User: The target is a Rieske (2Fe-2S) protein from an Actinomycetota bacterium.

Target sequence: MPTHRVPGFTAPAPGDLTTVDVAGRKLAVTVEDGQAYAFDDACTHMRCSLSGGEVEDGAVICPCHFAAFDLATGAVRSGPAEEPLRCYRAQLADGTLVLEVPE

Starting minibinder: GEFSEEELEEIFEEIFEEFAEENRDWILSLDEKDEDNEIELAERFTKYLRKKYKEYIGDSKENKEKIIEINQERFGDGNALEEFLDYLKQ

Folding the sequences together gives this model.
Amino acid sequence: MPTHRVPGFTAPAPGDLTTVDVAGRKLAVTVEDGQAYAFDDACTHMRCSLSGGEVEDGAVICPCHFAAFDLATGAVRSGPAEEPLRCYRAQLADGTLVLEVPE
Amino acid sequence: GEFSEEELEEIFEEIFEEFAEENRDWILSLDEKDEDNEIELAERFTKYLRKKYKEYIGDSKENKEKIIEINQERFGDGNALEEFLDYLKQ
């Protein structure tokens, strides 16, 4: 799994998300308690941008219909989405976001 | 306080109507054939809903979850633009 580095990464405010474009993929990224989480930005329900949503209680909440996904696993916590998010290993090291994303 | 499901549905409808009227010209300008319009409308409405429901029901987790369920039942099939246009064109 290739490693991609995003130097000068500005973490979003707590509970918020931002996006990065890596290896031709648009990913949503959030930071909770110093841990970075990355996943596909498109909600599995109707492709709404998850980075426009929010994080609450360890889940990302889609801005269109409140579908909720576990941040760590991508598992659906609440519909209307039925398919899990694809999550990517992410680390924040001294202002650099380090991601493992397939080519 | 605590609200019945019927009261929460009435509150939801009021918020829906407020949003529709505040954004009338924009919503009426949207092309139903453009799927991105449905996504943008749904996103804008849920942001509005998240801000507005606190004015009516406060920060109760239980009432918040019920309002979210009402939104999902009403618009979860990707029909927000149809519903808003039907309201505005009556």
């Amino acid at each position: 799994m290739p490693t991609h580095r995003v130097p000068g990464f500005t973490a979003p405010a707590p509970g918020d998300l931002t996006t990065v474009d890596v290896a031709g993929r648009k990913l949503a990224v959030t930071v909770e308690d110093g841990q970075a989480y990355a996943f596909d930005d498109a909600c599995t329900h109707m492709r709404c941008s998850l980075s426009g949503g929010e994080v609450e209680d360890g889940a990302v909440i889609c801005p269109c219909h409140f579908a909720a996904f576990d941040l760590a696993t991508g598992a659906v916590r609440s519909g209307p989405a039925e398919e899990p998010l694809r999550c990517y290993r992410a680390q924040l090291a001294d202002g650099t976001l380090v991601l493992e994303v397939p080519e | 306080g605590e609200f019945s499901e019927e009261e929460l549905e009435e509150i939801f409808e009021e918020i829906f109507e407020e949003f529709a009227e505040e954004n009338r010209d924009w919503i009426l300008s949207l092309d139903e054939k453009d799927e991105d319009n449905e996504i943008e409308l749904a996103e804008r409405f849920t942001k509005y809903l998240r801000k507005k429901y606190k004015e009516y029901i406060g920060d109760s987790k239980e009432n918040k979850e019920k309002i979210i369920e009402i939104n999902q039942e009403r618009f979860g099939d990707g029909n927000a633009l149809e519903e808003f246009l039907d309201y505005l064109k009556q």

All structures and binding outcomes here are computed, not measured.

Binder E43, in helix 2, rests against target P63. Is E43M predicted to make the binder engage more strongly?

Advisor: No, about as strongly, so the starting design remains the parent. M43 still meets P63, suggesting this contact needs no charge.

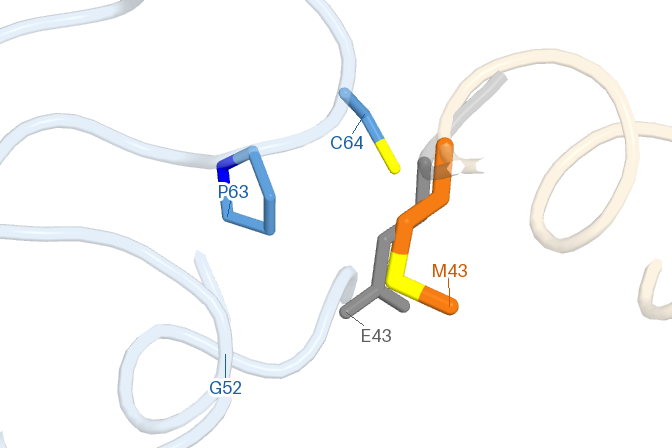
E43M near target G52, P63 and C64, with the old side chain gray, the new one orange and target residues blue. These views use one predicted model apiece and draw its polar contacts as dashes; the text counts only contacts that most of the models share.

User: Binder T46 hydrogen-bonds to the target's P63 backbone and touches P63, C64 and F66. Would mutating it alongside E43, as E43D/T46I, mature predicted affinity?

Advisor: No, predicted affinity erodes sharply, and no reliable pose emerges. Losing the threonine hydroxyl may matter, but this step cannot separate the mutations.

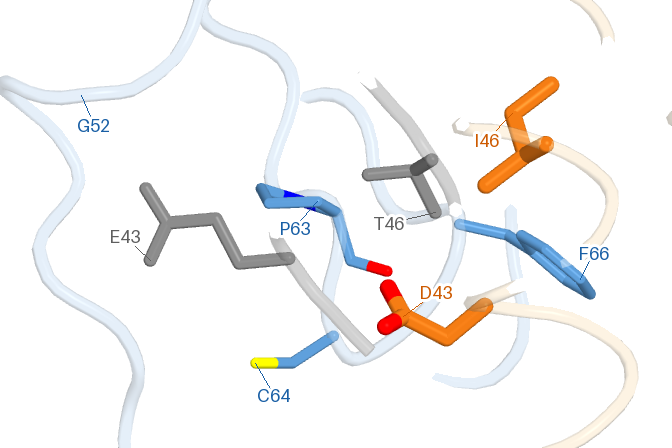
E43D/T46I beside target P63, C64 and F66.

User: Binder A42 touches target C64, while Q72, in helix 3, meets target P80 and bonds to the H65 and G79 backbones. How does A42Y/Q72I change predicted affinity?

Advisor: It falls steeply, leaving the binder's placement uncertain. Tyrosine may crowd C64, and isoleucine cannot make glutamine's side-chain hydrogen bonds.

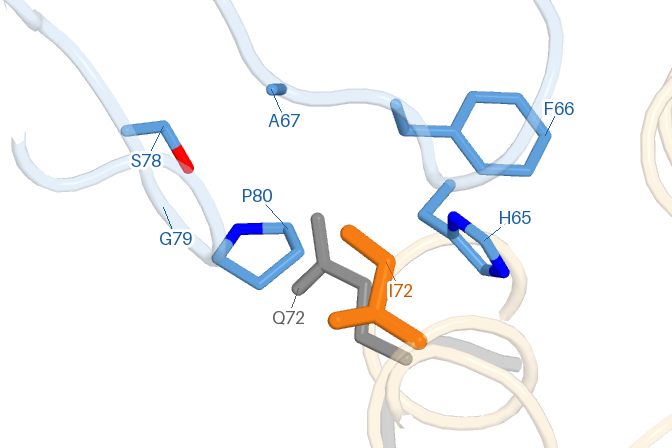
Q72I overlaid on the parent's pose, near target H65, G79 and P80.

User: Binder E35 forms a salt bridge with target R47, and A42 adjoins target C64. Which is predicted to bind more strongly, E35V/A42Q or the parent?

Advisor: The parent appears stronger. The variant has no dependable pose; the missing charge or the bulk at binder position 42 could be responsible.

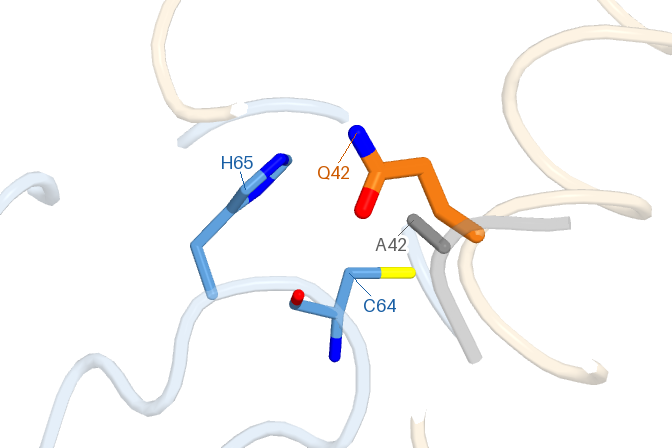
A42Q beside target C64 and H65.

User: Binder I39 lies against target C48, and K47 grazes target G52. Would I39T/K47N be expected to bind less well?

Advisor: No, about as well in the prediction, so the parent stays. T39 keeps the C48 contact, while N47 has no lasting partner. A smaller residue apparently suffices at 39.

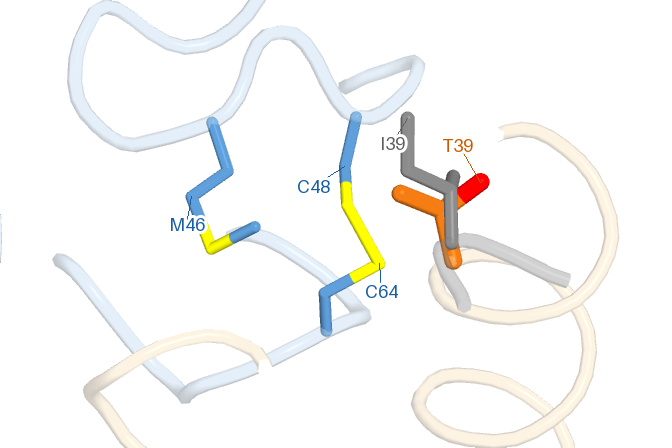
I39T near target M46, C48 and C64.

User: Binder K64 pairs with target E56, and I68 leans on target F66. Will K64S/I68H strengthen modelled engagement?

Advisor: No, modelled binding is far weaker, with no trustworthy pose. Removing a salt bridge, putting a more polar residue against F66, or both may explain it.

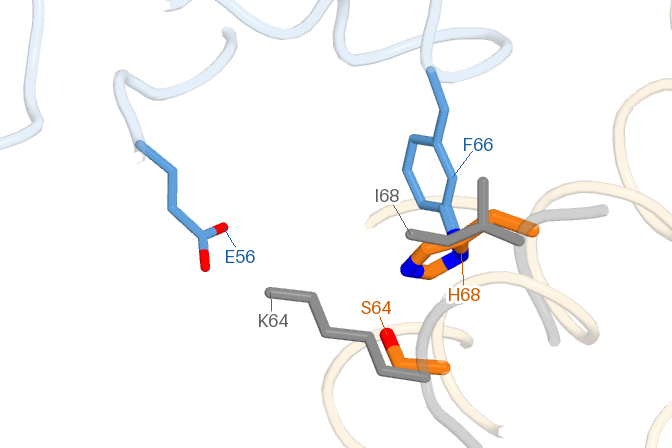
K64S/I68H with target E56 and F66.

User: Binder F75 bonds through its backbone to target H65, and G78 brushes target M46. Is F75N/G78W predicted to mature affinity?

Advisor: No, predicted affinity erodes, and the pose is unresolved. The binder may miss the phenyl ring, or its loop may not accommodate tryptophan.

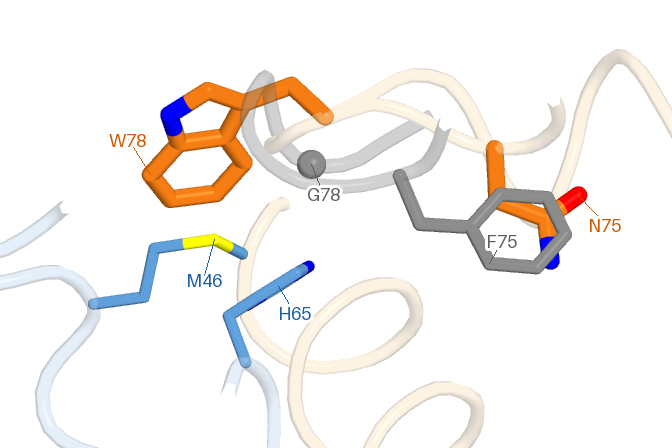
F75N/G78W near target M46 and H65.

User: Binder E69 has no stable target contact, and D77 only skims target M46. What does E69K/D77G do to predicted affinity?

Advisor: It holds steady, and the parent is kept. Neither new residue consistently reaches the target, so both positions seem peripheral.

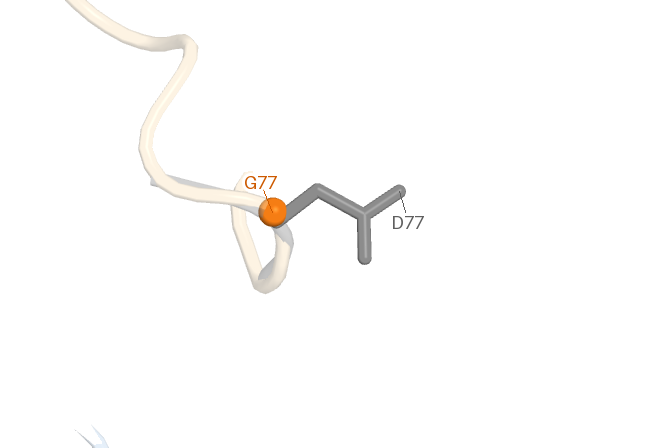
D77G, with no target residue close enough to show.

User: Binder Q72 contacts target H65, G79 and P80, while A80, in helix 4, lacks a regular partner. How does Q72K/A80D rank against the parent?

Advisor: The variant is predicted to be stronger and becomes the parent. K72 lies against target F66 and hydrogen-bonds to S78 and the F66 and G79 backbones. D80 hydrogen-bonds to target H65. Elsewhere, binder T46 gains a bond to the target's C64 backbone, and binder K61 pairs with target D57. Lysine plausibly suits backbone carbonyls, and aspartate the histidine ring, but neither can be credited alone.

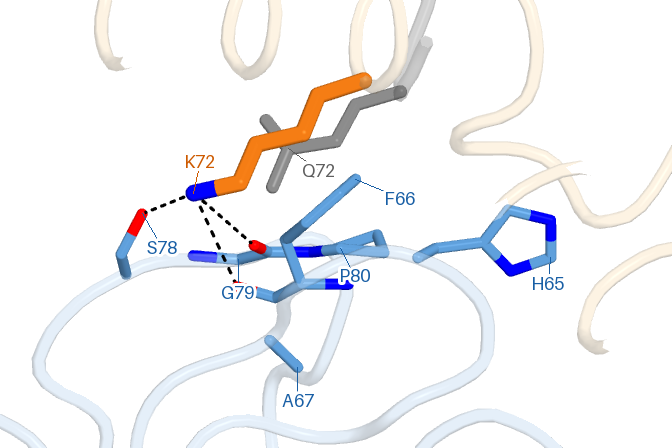
Q72K among target H65, F66, S78 and G79.

User: Binder E38 just reaches target M46, and A42 sits against target C64. Would E38M/A42N bind less well in the prediction?

Advisor: Yes, predicted binding is much poorer, without a credible pose. Crowding at 42 is again plausible, though E38M may contribute.

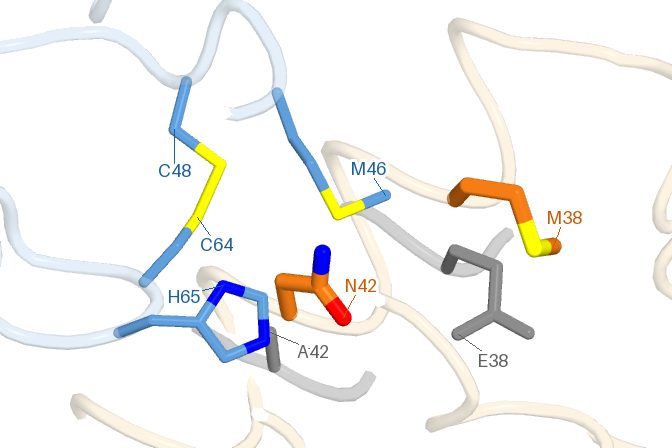
E38M/A42N near target M46, C48, C64 and H65.

User: Binder I39 now touches target M46 and C48. Will I39L tighten predicted binding?

Advisor: No, it looks about as strong, and the parent stands. L39 keeps both contacts and adds target C64, so this position seems tolerant of shape.

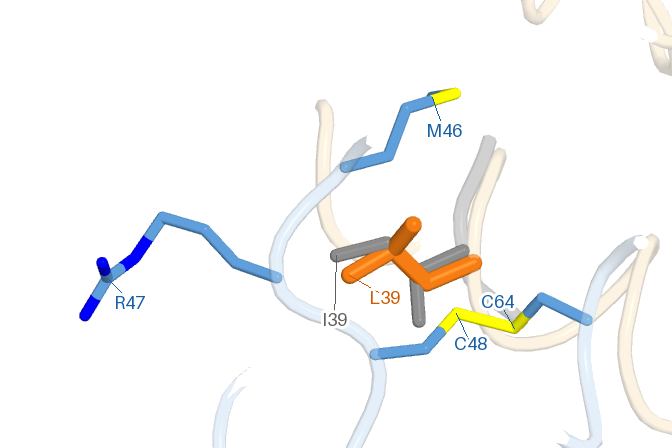
I39L beside target M46, C48 and C64.

User: Binder K72 bonds to target F66, S78 and G79, while D77 has no persistent contact. Would K72E/D77K count as affinity-maturing in the prediction?

Advisor: No, predicted affinity stays flat, and neither mutation is kept. E72 rests on target G79 and P80 without lysine's hydrogen bonds, and K77 grazes target H45. The contacts do not explain why this costs so little.

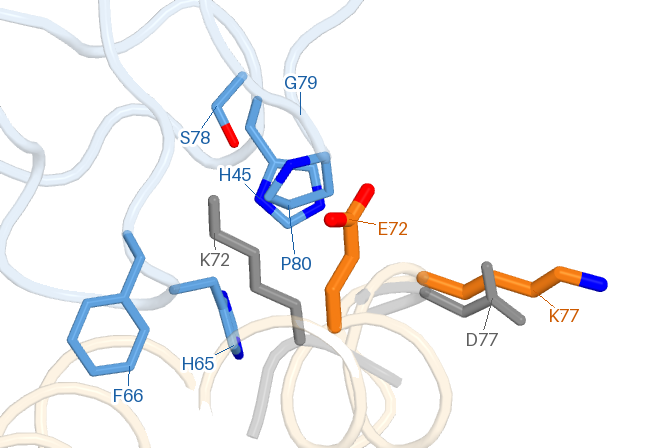
K72E/D77K near target H45, G79 and P80.

User: Binder R50 touches target F66 and forms a salt bridge with E54. Describe the predicted effect of changing it along with the hydrogen-bonding K72, as R50H/K72R.

Advisor: Predicted affinity falls. H50 hardly reaches E54 or F66, while R72 keeps bonds to target S78 and G79 but trades F66 for P80. Reduced coverage of F66 may be the cause.

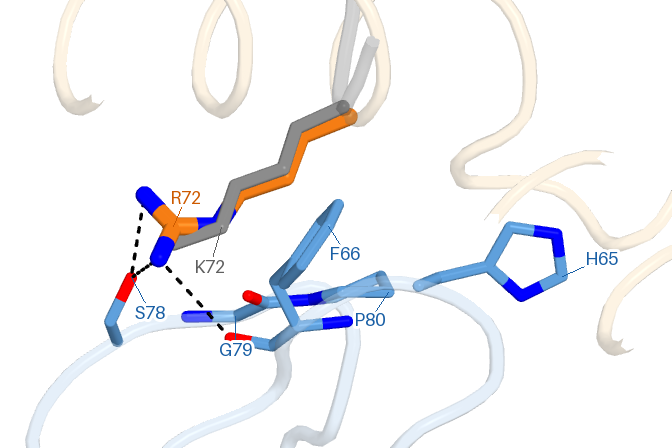
K72R with target F66, S78, G79 and P80.

User: Binder A42 meets target C64, and N71 meets target F66. Which should bind more strongly, A42Y/N71M or the parent?

Advisor: The parent, by a wide predicted margin. The variant cannot be placed reliably. Tyrosine probably overfills the space at 42, though methionine's effect is not isolated.

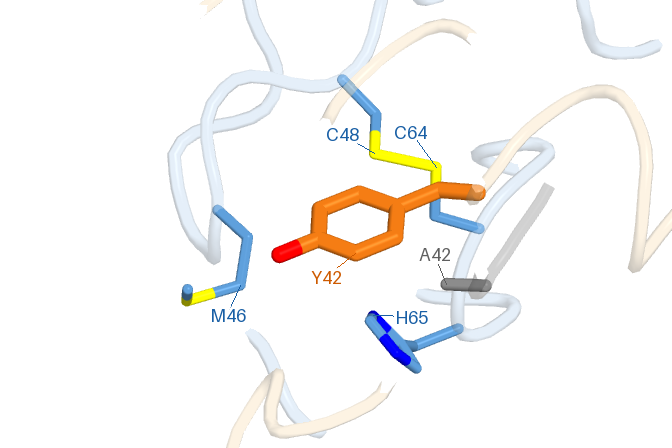
A42Y near target M46, C64 and H65.

User: Binder R50 contacts target E54 and F66, and loop residue G76 bonds through its backbone to target H45. Would R50M/G76Y be expected to bind less well?

Advisor: No, it is predicted to bind better and becomes the parent. M50 gives up E54 but stays on F66. Y76 retains the H45 bond, lies against target P80 and E82, and hydrogen-bonds to E82. That added surface may outweigh the lost contacts, including binder K61's salt bridge, although either mutation could supply the gain.

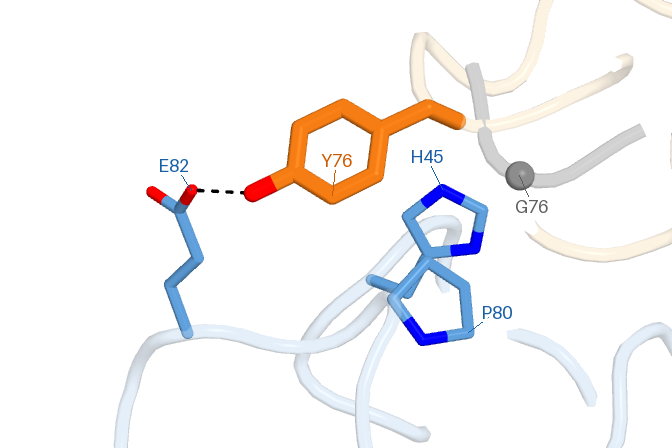
G76Y with target H45, P80 and E82.

User: Binder F75 rests on target H65. Will F75I give stronger modelled engagement?

Advisor: No, modelled engagement weakens. I75 scarcely reaches H65, and binder Y76 loses its bonds to target H45 and E82. The ring probably both covers H65 and positions the neighboring loop.

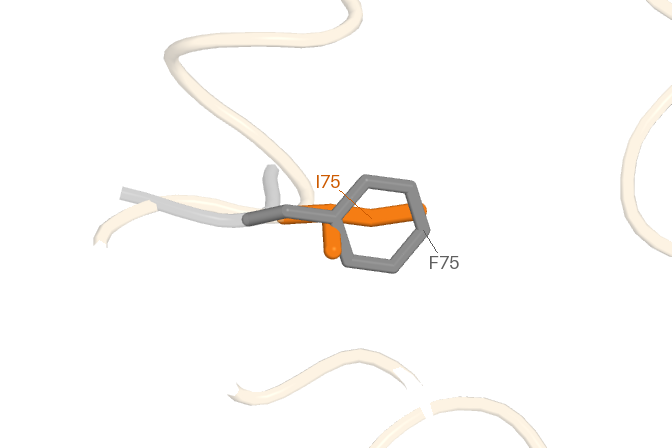
F75I with the parent overlaid on the new pose and no target residue close enough to show.

User: Binder N71 now only brushes target C64 and H65. Would N71L mature predicted affinity?

Advisor: Yes, predicted affinity improves, and this becomes the parent. L71 settles against target H65 and F66, whose rings likely favor a nonpolar neighbor over an amide.

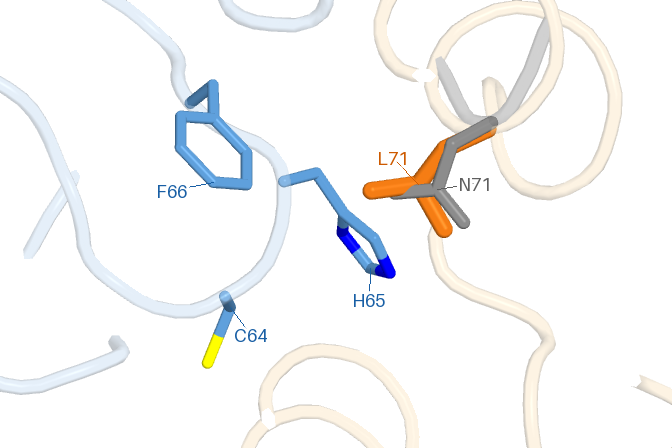
N71L beside target C64, H65 and F66.

User: Binder A42 nestles against target M46 and C64. How does predicted affinity respond to A42I?

Advisor: It falls, so alanine stays. I42 keeps both contacts and adds target H65, but its branched bulk may fit poorly. This single mutation supports the suspicion from earlier steps that space here is tight.

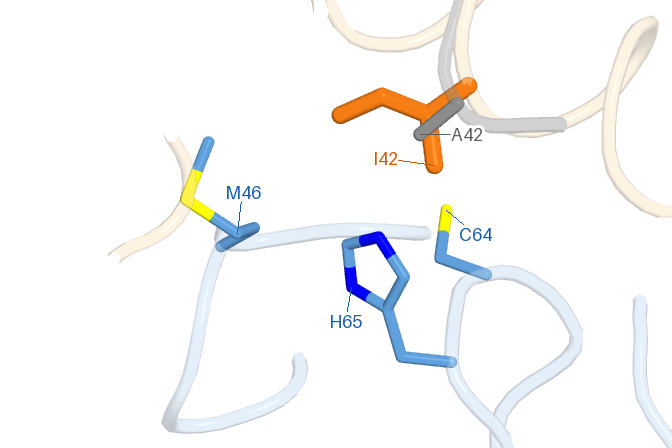
A42I against target M46, C64 and H65.

User: Which design is best overall?

Advisor: The one carrying R50M/N71L/Q72K/G76Y/A80D, which has a confidently modelled interface and is predicted to bind far better than the start.

Final sequence: GEFSEEELEEIFEEIFEEFAEENRDWILSLDEKDEDNEIELAERFTKYLMKKYKEYIGDSKENKEKIIEILKERFYDGNDLEEFLDYLKQ

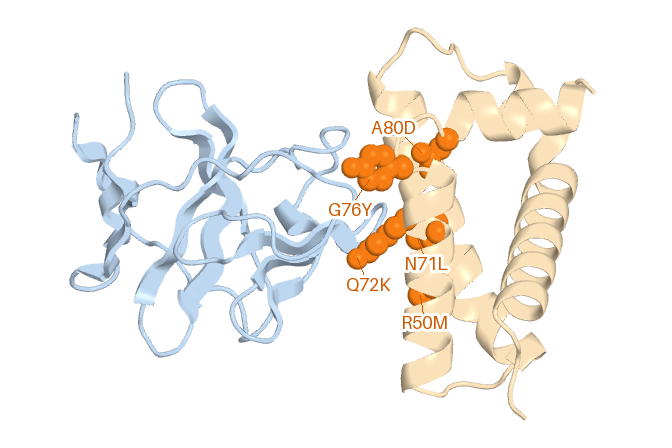
The final complex, with the target pale blue, the binder pale orange and mutated side chains as orange spheres.

User: What does this target want from a binder?

Advisor: The predictions favor nonpolar cover for target H65 and F66, supplied by binder M50, I68, L71 and F75. Single mutations most directly support leucine at 71, an aromatic ring at 75 and a small residue at 42.

Around that core, the favored design pairs binder E35 with target R47, T46 with the target's C64 backbone, D80 with target H65, and Y76 with target P80 and E82. Binder K72 bonds to target S78 and G79, though its positive charge seems dispensable, at least alongside D77K. Binder positions 39 and 43 tolerate some variation.

The predictions argue against enlarging binder A42 or removing the F75 ring and, less certainly because the mutations came in pairs, against losing the T46 hydroxyl or making I68 polar.